# Single edits to a minibinder against a Halobacteriales adenylate kinase

The target was adenylate kinase from Halobacteriales: MRVYAISGLSGAGKTTAKKHADRIGYETVSIGATVRRAYEERGRAESIGEFVLRVHEADGRAQFTREAVATLAERRSNRSKPSEGIVVEGVHSPASVQTVREAFGTVRVVWIHAPLTARLGRLEQREPECRPSDVLTRDLRELNSGLAELAAPLGHDYCLLNGGTRDEFEQRLGALFGTGA

The starting design was a 73-residue minibinder: MKKVFVLGISDKTGKIIARKVYKVDEKELEDYDKLAKKLVKELIKEKGLDKKELNSVASYINGDLKKNVEKIE

The predicted pose of the binder on its target:
């Protein structure tokens, strides 16, 4: 069984990778979607960022990864057919990777790389209120919170480039997920 | 002062097929691109890799993220 943990900066292509894997028979979960769902259920009169910080302080930085993994494990127990494997999208630290590893065994860490200009263009369309300076601030916060260790060559098993066309990236995803390499 | 330089090379599927950690003088980092190109060539030769089979190269300096993916032409 193949288990992938997908990482990368905002706008790098993590969602595209998850959707691709889902289409070809992988069971997938998004940590980001798990955070948003948790916020809708358990948020107070606070921003989603404040909610995340509160959960991290109370339960640790891997809590949302544990929730995402638990959701996936529950769905797998209800599945009547084998899947191609598992994709956990949005891991942001070695602790998150370790949580995935503890739940599902050997994990292949995938770092998706895209140039800043490409990421800014994608985020502008997705988050029109988000300025380039906001993206850079987010990048630094994420890198300082553990993401830099996954970005480094010692921190991942695969590096996929997404600085070109969507079709080019989809072909790289097909090679990754289709071969199981 | 010595710094840690980490190099990774990937194949067409994105799999990291070679990694090497180097201790380099801080002076050599002043021309990062020259250092990276030199070390990439050496690692390709050391591992017997075919440049036509490569898709990307990543590097990392002393814990800071500078340039972790670069395409070899």
């Amino acid at each position: 069984m193949r288990v992938y943990a997908i990482s990368g900066l905002s706008g790098a292509g993590k969602t595209t990778a998850k959707k691709h894997a889902d289409r070809i028979g992988y069971e997938t979960v998004s940590i980001g979607a798990t955070v948003r769902r948790a916020y809708e259920e358990r948020g107070r009169a606070e921003s989603i960022g404040e909610f995340v910080l509160r959960v991290h302080e109370a339960d640790g930085r891997a809590q949302f990864t544990r929730e995402a993994v638990a959701t996936l494990a529950e769905r797998r127990s209800n599945r009547s057919k084998p899947s191609e494997g598992i994709v956990v999208e949005g891991v942001h630290s070695p602790a998150s990777v370790q949580t995935v590893r503890e739940a599902f065994g050997t994990v292949r860490v995938v770092w998706i790389h895209a140039p800043l200009t490409a990421r800014l263009g994608r985020l502008e369309q997705r988050e029109p209120e988000c300025r380039p300076s906001d993206v850079l601030t987010r990048d630094l916060r994420e890198l300082n919170s553990g993401l830099a260790e996954l970005a480094a060559p010692l921190g991942h098993d695969y590096c996929l480039l997404n600085g070109g066309t969507r079709d080019e990236f989809e072909q790289r995803l097909g090679a990754l997920f289709g071969t199981g390499a | 002062m010595k710094k840690v330089f980490v190099l990774g090379i990937s194949d067409k599927t994105g799999k990291i097929i070679a990694r090497k950690v180097y201790k380099v003088d801080e002076k050599e980092l002043e021309d990062y691109d020259k250092l990276a190109k030199k070390l990439v060539k050496e690692l390709i030769k050391e591992k017997g890799l075919d440049k036509k089979e490569l898709n990307s190269v990543a590097s990392y300096i002393n814990g800071d993220l500078k340039k972790n993916v670069e395409k070899i032409e």

The target site comprised helical residues (Leu140, Leu143, Ala148, Ala151, Pro153, Leu154), strand residues (Trp111, His113, Tyr158 to Leu161) and loop residues (Ala152, His156, Asp157). None of the binders was made or assayed; all structures and binding outcomes were computed.

Each variant carried one edit to the current lead, initially the starting design, which had no reliably modelled pose on the target. Residues numbered above 100 belong to the target, and all others to the binder.

## Lysine in place of Arg19

Arg19, on the second strand, had no assignable contacts. According to the prediction, the lysine variant bound worse than the current lead. The positive charge was retained, but the pose remained too uncertain to explain the loss.

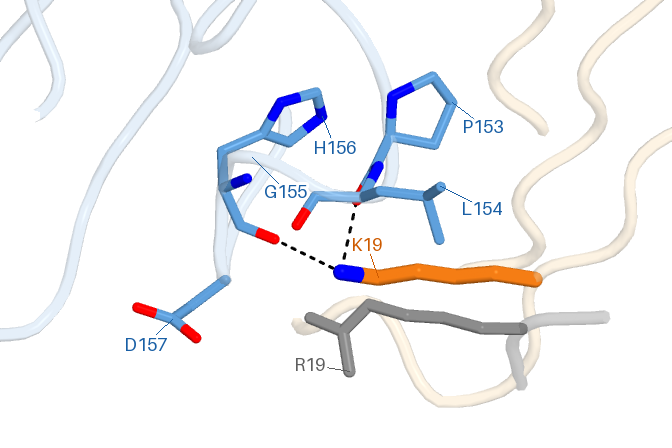
Lysine (orange) in place of Arg19 (gray), with target residues Pro153 to Asp157 in blue. In every panel, a dashed line is a polar contact in that particular model; the text goes by what most predictions agree on, which may be fewer bonds.

## Serine in place of Arg19

Serine removed both the charge and the reach of the same arginine. The computed effect was unfavorable for binding, again without a dependable pose to interpret.

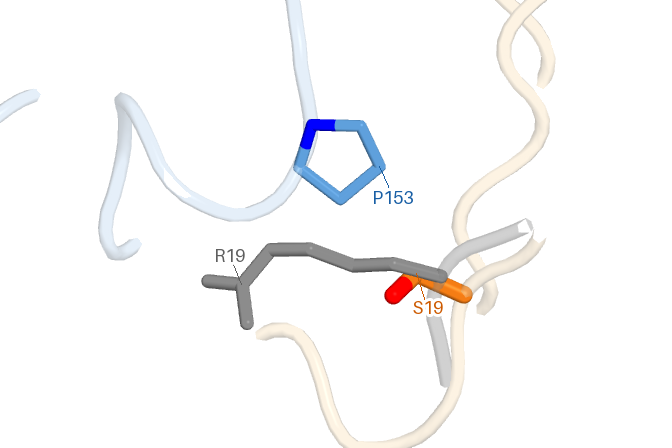
Serine in place of Arg19 near target Pro153, with the earlier binder superposed on the new pose.

## Serine in place of Asn68

This edit shortened a polar fourth-strand residue with no known partners. In silico, affinity was about on par with the current lead. The pose stayed unresolved, and the edit was not kept.

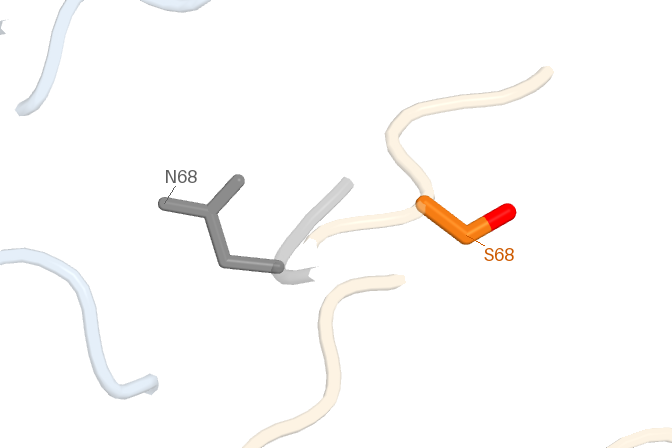
Serine in place of Asn68, with the earlier binder superposed and no target residue nearby.

## Lysine in place of Ile16

Lysine brought charge to a hydrophobic loop position whose contacts were undefined. The model showed a loss in affinity relative to the current lead, but no trustworthy interface to account for it.

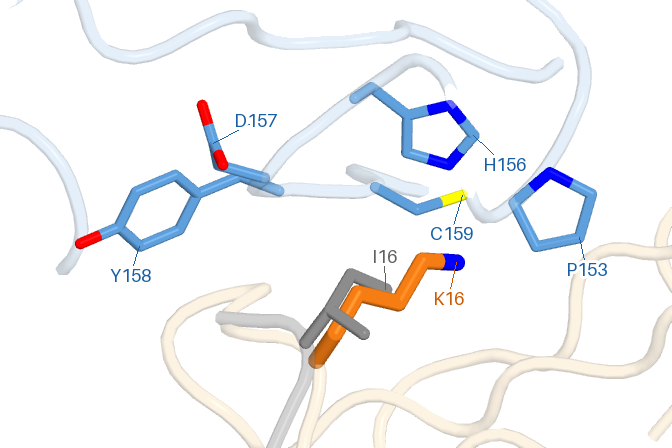
Lysine in place of Ile16, with target Pro153 and His156 to Cys159.

## Phenylalanine in place of Gly8

Gly8, on the first strand, had no established contacts. With phenylalanine, the binder was predicted to bind more loosely. A ring replacing glycine might crowd the fold, although no reliable pose supported that inference.

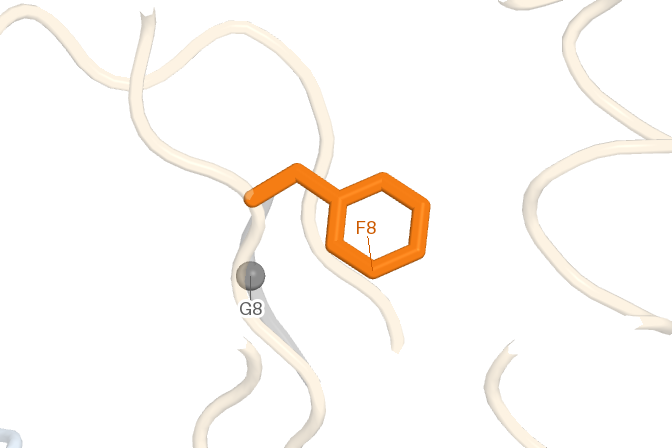
Phenylalanine in place of Gly8, with the earlier binder superposed and no target residue nearby.

## Tyrosine in place of Ser59

Tyrosine enlarged a third-strand residue whose partners were unknown. The variant was expected to grip the target more loosely than the current lead, and its placement remained uncertain.

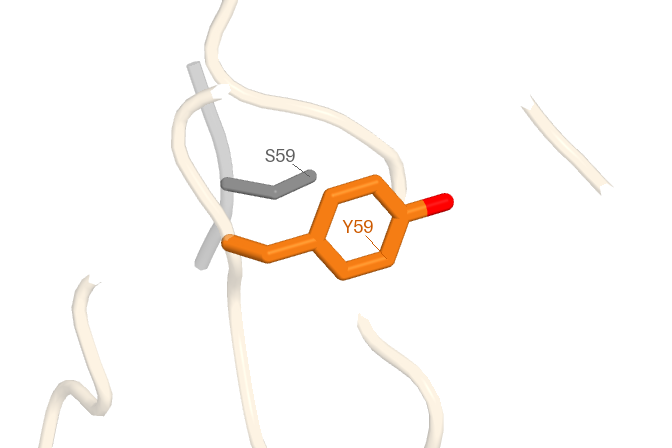
Tyrosine in place of Ser59, with the earlier binder superposed and no target residue nearby.

## Alanine in place of Val69

Val69, on the fourth strand, likewise lacked defined contacts. The prediction had the alanine variant binding worse. Alanine offers less nonpolar surface and favors strands less, but without a settled pose either explanation was conjecture.

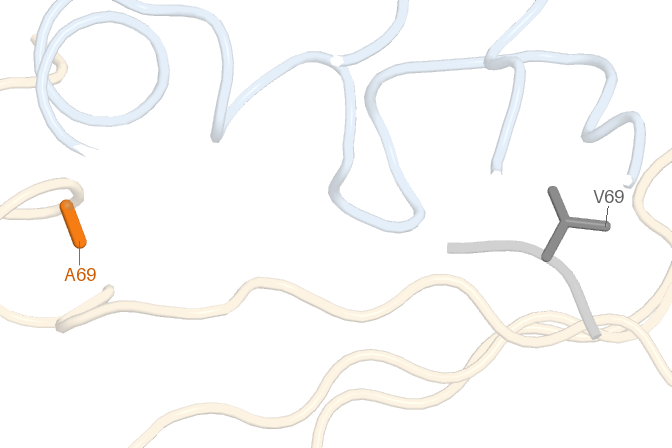
Alanine in place of Val69, with the earlier binder superposed and no target residue nearby.

## Phenylalanine in place of Asn55

An aromatic ring replaced a third-strand amide with no assignable partners. The predicted effect was strongly favorable for binding, and the variant became the current lead. The binder now had a defined pose, yet Phe55 made no consistent contact with the target. The benefit may have arisen within the binder's own fold, since direct contacts did not explain it.

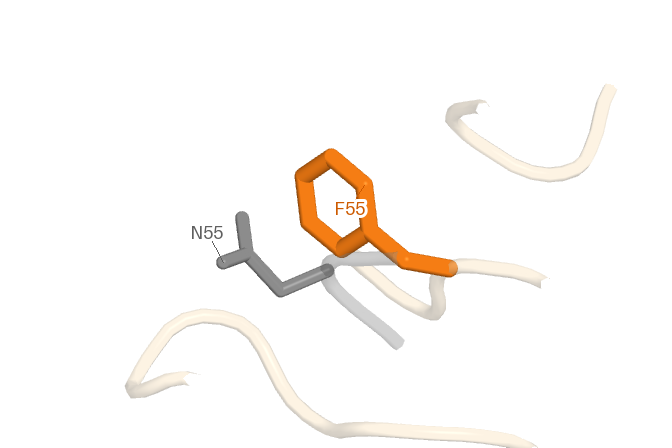
Phenylalanine in place of Asn55, with the earlier binder superposed and no target residue nearby.

## Isoleucine in place of Lys67

Lys67, on the fourth strand, lay against target Trp111 and His113 and hydrogen-bonded to the Ala151 backbone. In silico, affinity improved greatly over the current lead, and the edit was carried forward with Phe55.

Ile67 rested against His113 and Ala151, giving up Trp111 and the hydrogen bond. Nearby, binder Leu65 shifted from Ala151 to Ala148, Ile61 lost its contact with Ala148, and Val69 gained one with Cys159. A branched, uncharged side chain probably suited this largely nonpolar patch and let the strand seat better.

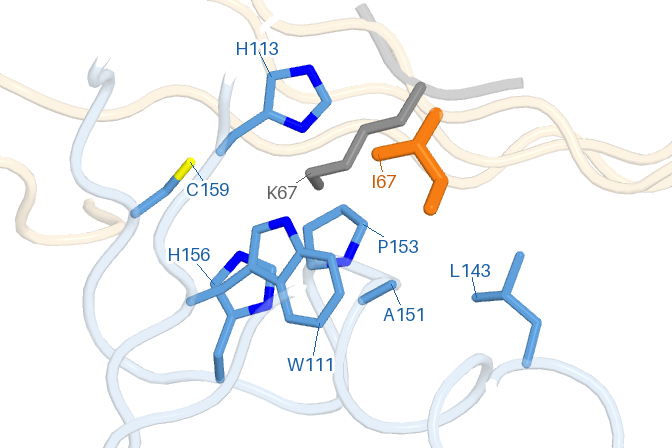
Isoleucine in place of Lys67, with target residues including Trp111, His113, Ala151 and Cys159.

## Tryptophan in place of Ile67

Tryptophan replaced the isoleucine lying against target His113 and Ala151. After this edit, the model showed a large loss in affinity relative to the current lead. The pose became uncertain, suggesting that the indole was too bulky for this patch.

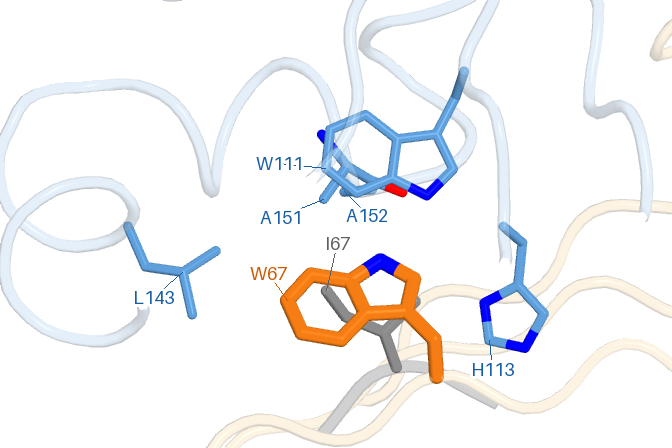
Tryptophan in place of Ile67, with target Trp111, His113, Leu143, Ala151 and Ala152.

## Asparagine in place of Ser10

Ser10, on the first strand, had no persistent target contact. The asparagine variant was predicted to bind far more loosely. It lost its defined pose, which the serine's contacts did not explain.

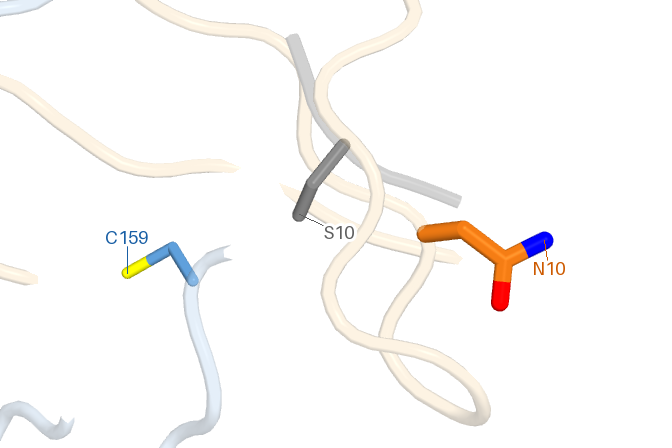
Asparagine in place of Ser10, with target Cys159.

## Tyrosine in place of Ser59, alongside Phe55 and Ile67

In the current lead, Ser59 sat against target Ala152. With tyrosine there, the binder was expected to grip far more loosely. No reliable pose remained, plausibly because the ring obstructed a close approach that serine allowed.

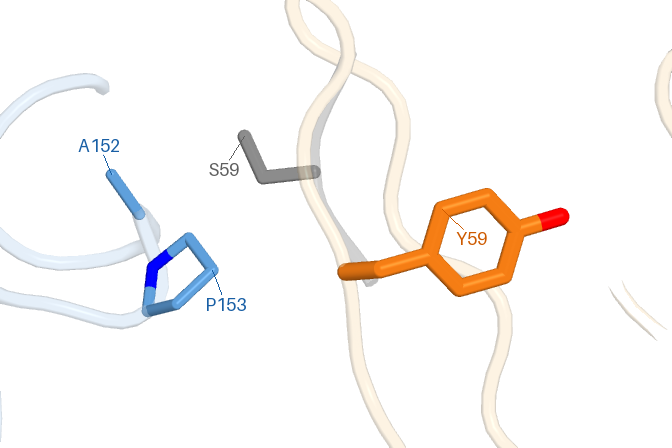
Tyrosine in place of Ser59, with target Ala152 and Pro153.

## Phenylalanine in place of Ser59

Phenylalanine presented a ring without the hydroxyl at the same contact with target Ala152. According to the prediction, it bound far worse than the current lead. The pose again became uncertain, pointing to bulk as the problem shared with tyrosine.

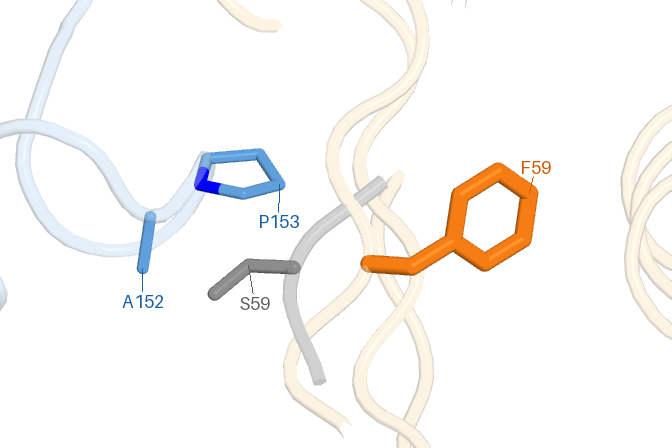
Phenylalanine in place of Ser59, superposed on the earlier pose beside target Ala152 and Pro153.

## Isoleucine in place of Arg19

Arg19 now hydrogen-bonded to the backbone of target Pro153 and His156 and leaned on Leu154. The computed effect of isoleucine was strongly unfavorable for binding. Ile19 still touched Leu154, but both hydrogen bonds disappeared, as did binder Val21's contact with Leu154. Arginine's long reach and multiple donors probably mattered, a combination that lysine and serine also lacked.

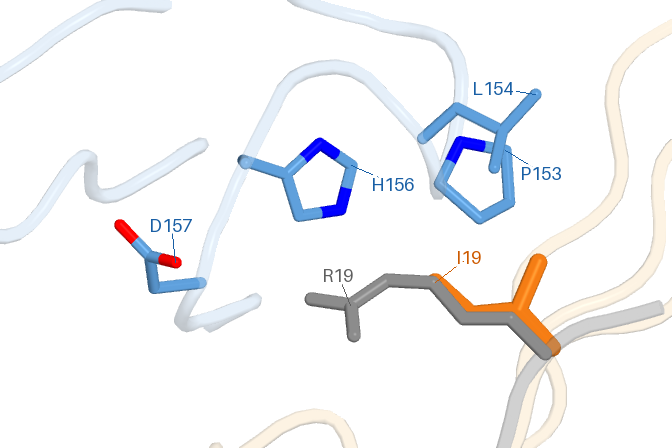
Isoleucine in place of Arg19, with target Pro153, Leu154, His156 and Asp157.

## Phenylalanine in place of Leu43

Leu43, in the second helix, made no sustained target contact. In silico, the variant's affinity declined sharply relative to the current lead. Phe43 made no such contact either, so any cause was presumably indirect, perhaps disturbed packing within the binder.

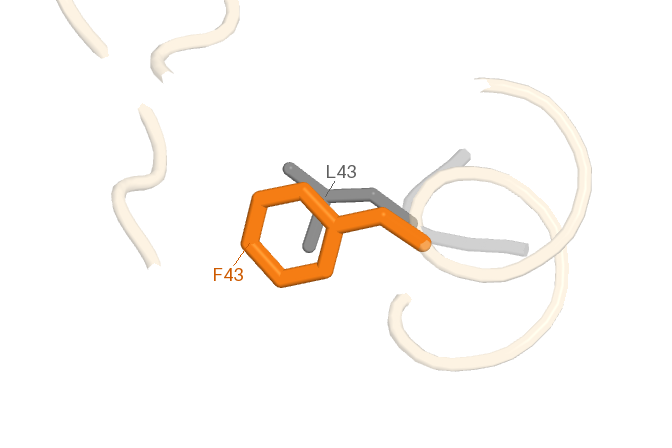
Phenylalanine in place of Leu43, with no target residue nearby.

## Aspartate in place of Ile16

Ile16 lay against target His156 and Asp157 and shared a main-chain hydrogen bond with the latter. With aspartate, the binder showed a large predicted loss in affinity. Its pose was no longer defined. Repulsion from Asp157 may have contributed, but lysine had also fared worse here, making the loss of branched, nonpolar packing a likelier common cause.

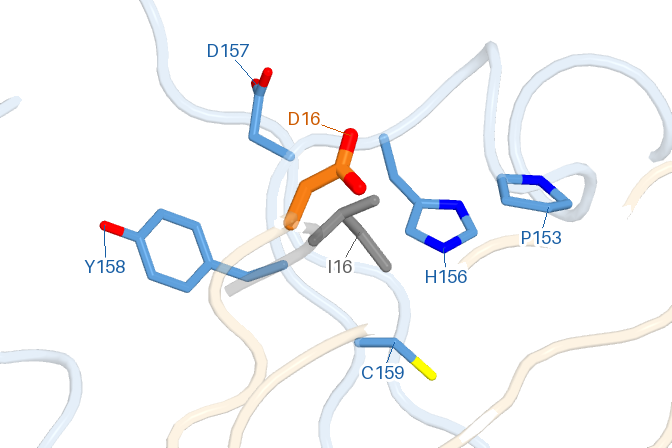
Aspartate in place of Ile16, superposed on the earlier pose beside target Pro153 and His156 to Cys159.

## Lysine in place of Asn62

Asn62 occupied a loop without stable target contacts. The lysine variant was predicted to bind more tightly and became the current lead. Lys62 found no steady partner either, leaving the gain unexplained by contacts; altered loop preferences or longer-range electrostatics were possibilities.

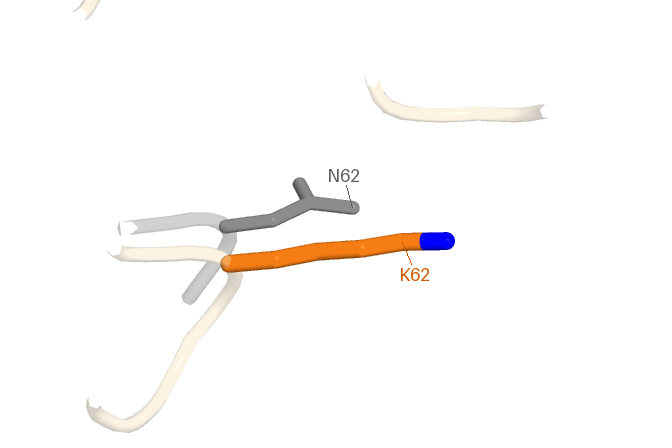
Lysine in place of Asn62, with no target residue nearby.

## Aspartate in place of Lys15

Lys15, in a loop, rested against target Tyr158. With aspartate there, the binder was expected to grip far more loosely than the current lead. No dependable pose remained. The short, negatively charged side chain probably could not reproduce lysine's packing against the tyrosine.

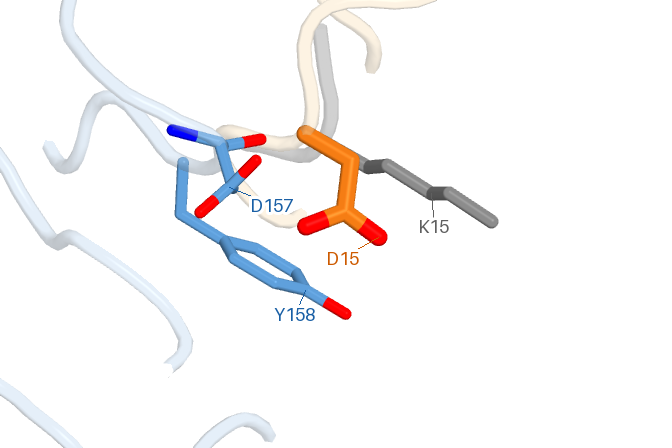
Aspartate in place of Lys15, superposed on the earlier pose beside target Asp157 and Tyr158.

## Phe55, Lys62 and Ile67 together

The best design overall carried these three edits: MKKVFVLGISDKTGKIIARKVYKVDEKELEDYDKLAKKLVKELIKEKGLDKKELFSVASYIKGDLKINVEKIE

It was predicted to bind far better than the starting design, through a confidently modelled interface.

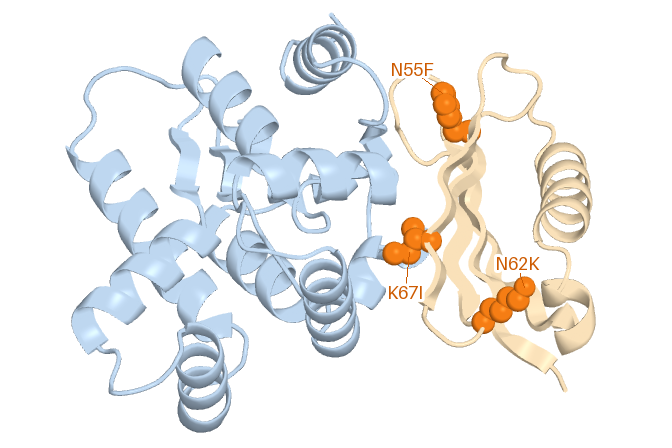
The final complex, with the target pale blue, the binder pale orange, and Phe55, Lys62 and Ile67 as orange spheres.

The predictions favored moderately sized aliphatic side chains across this site: binder Ile67 against target His113 and Ala151, Leu65 against Leu143 and Ala148, and Val69 against His113 and Cys159. Binder Val6, Val21 and Val57 together covered Pro153, Leu154 and Cys159, while Asp64 touched Leu140, although these four and Leu65 were never edited.

The modelled hydrogen bonds all went to the target's backbone, from Gly14 to Cys159, from Ile16 to Asp157, and from Arg19 to Pro153 and His156. Here the predictions preferred a long lysine at binder position 15, a hydrophobic residue at 16 and arginine at 19. They also favored a small residue at 59, opposite Ala152, and Phe55 and Lys62 despite their lack of steady contacts.

They disfavored aromatic bulk at binder positions 8, 43, 59 and 67, either charge at 16, aspartate at 15, asparagine at 10 and alanine at 69.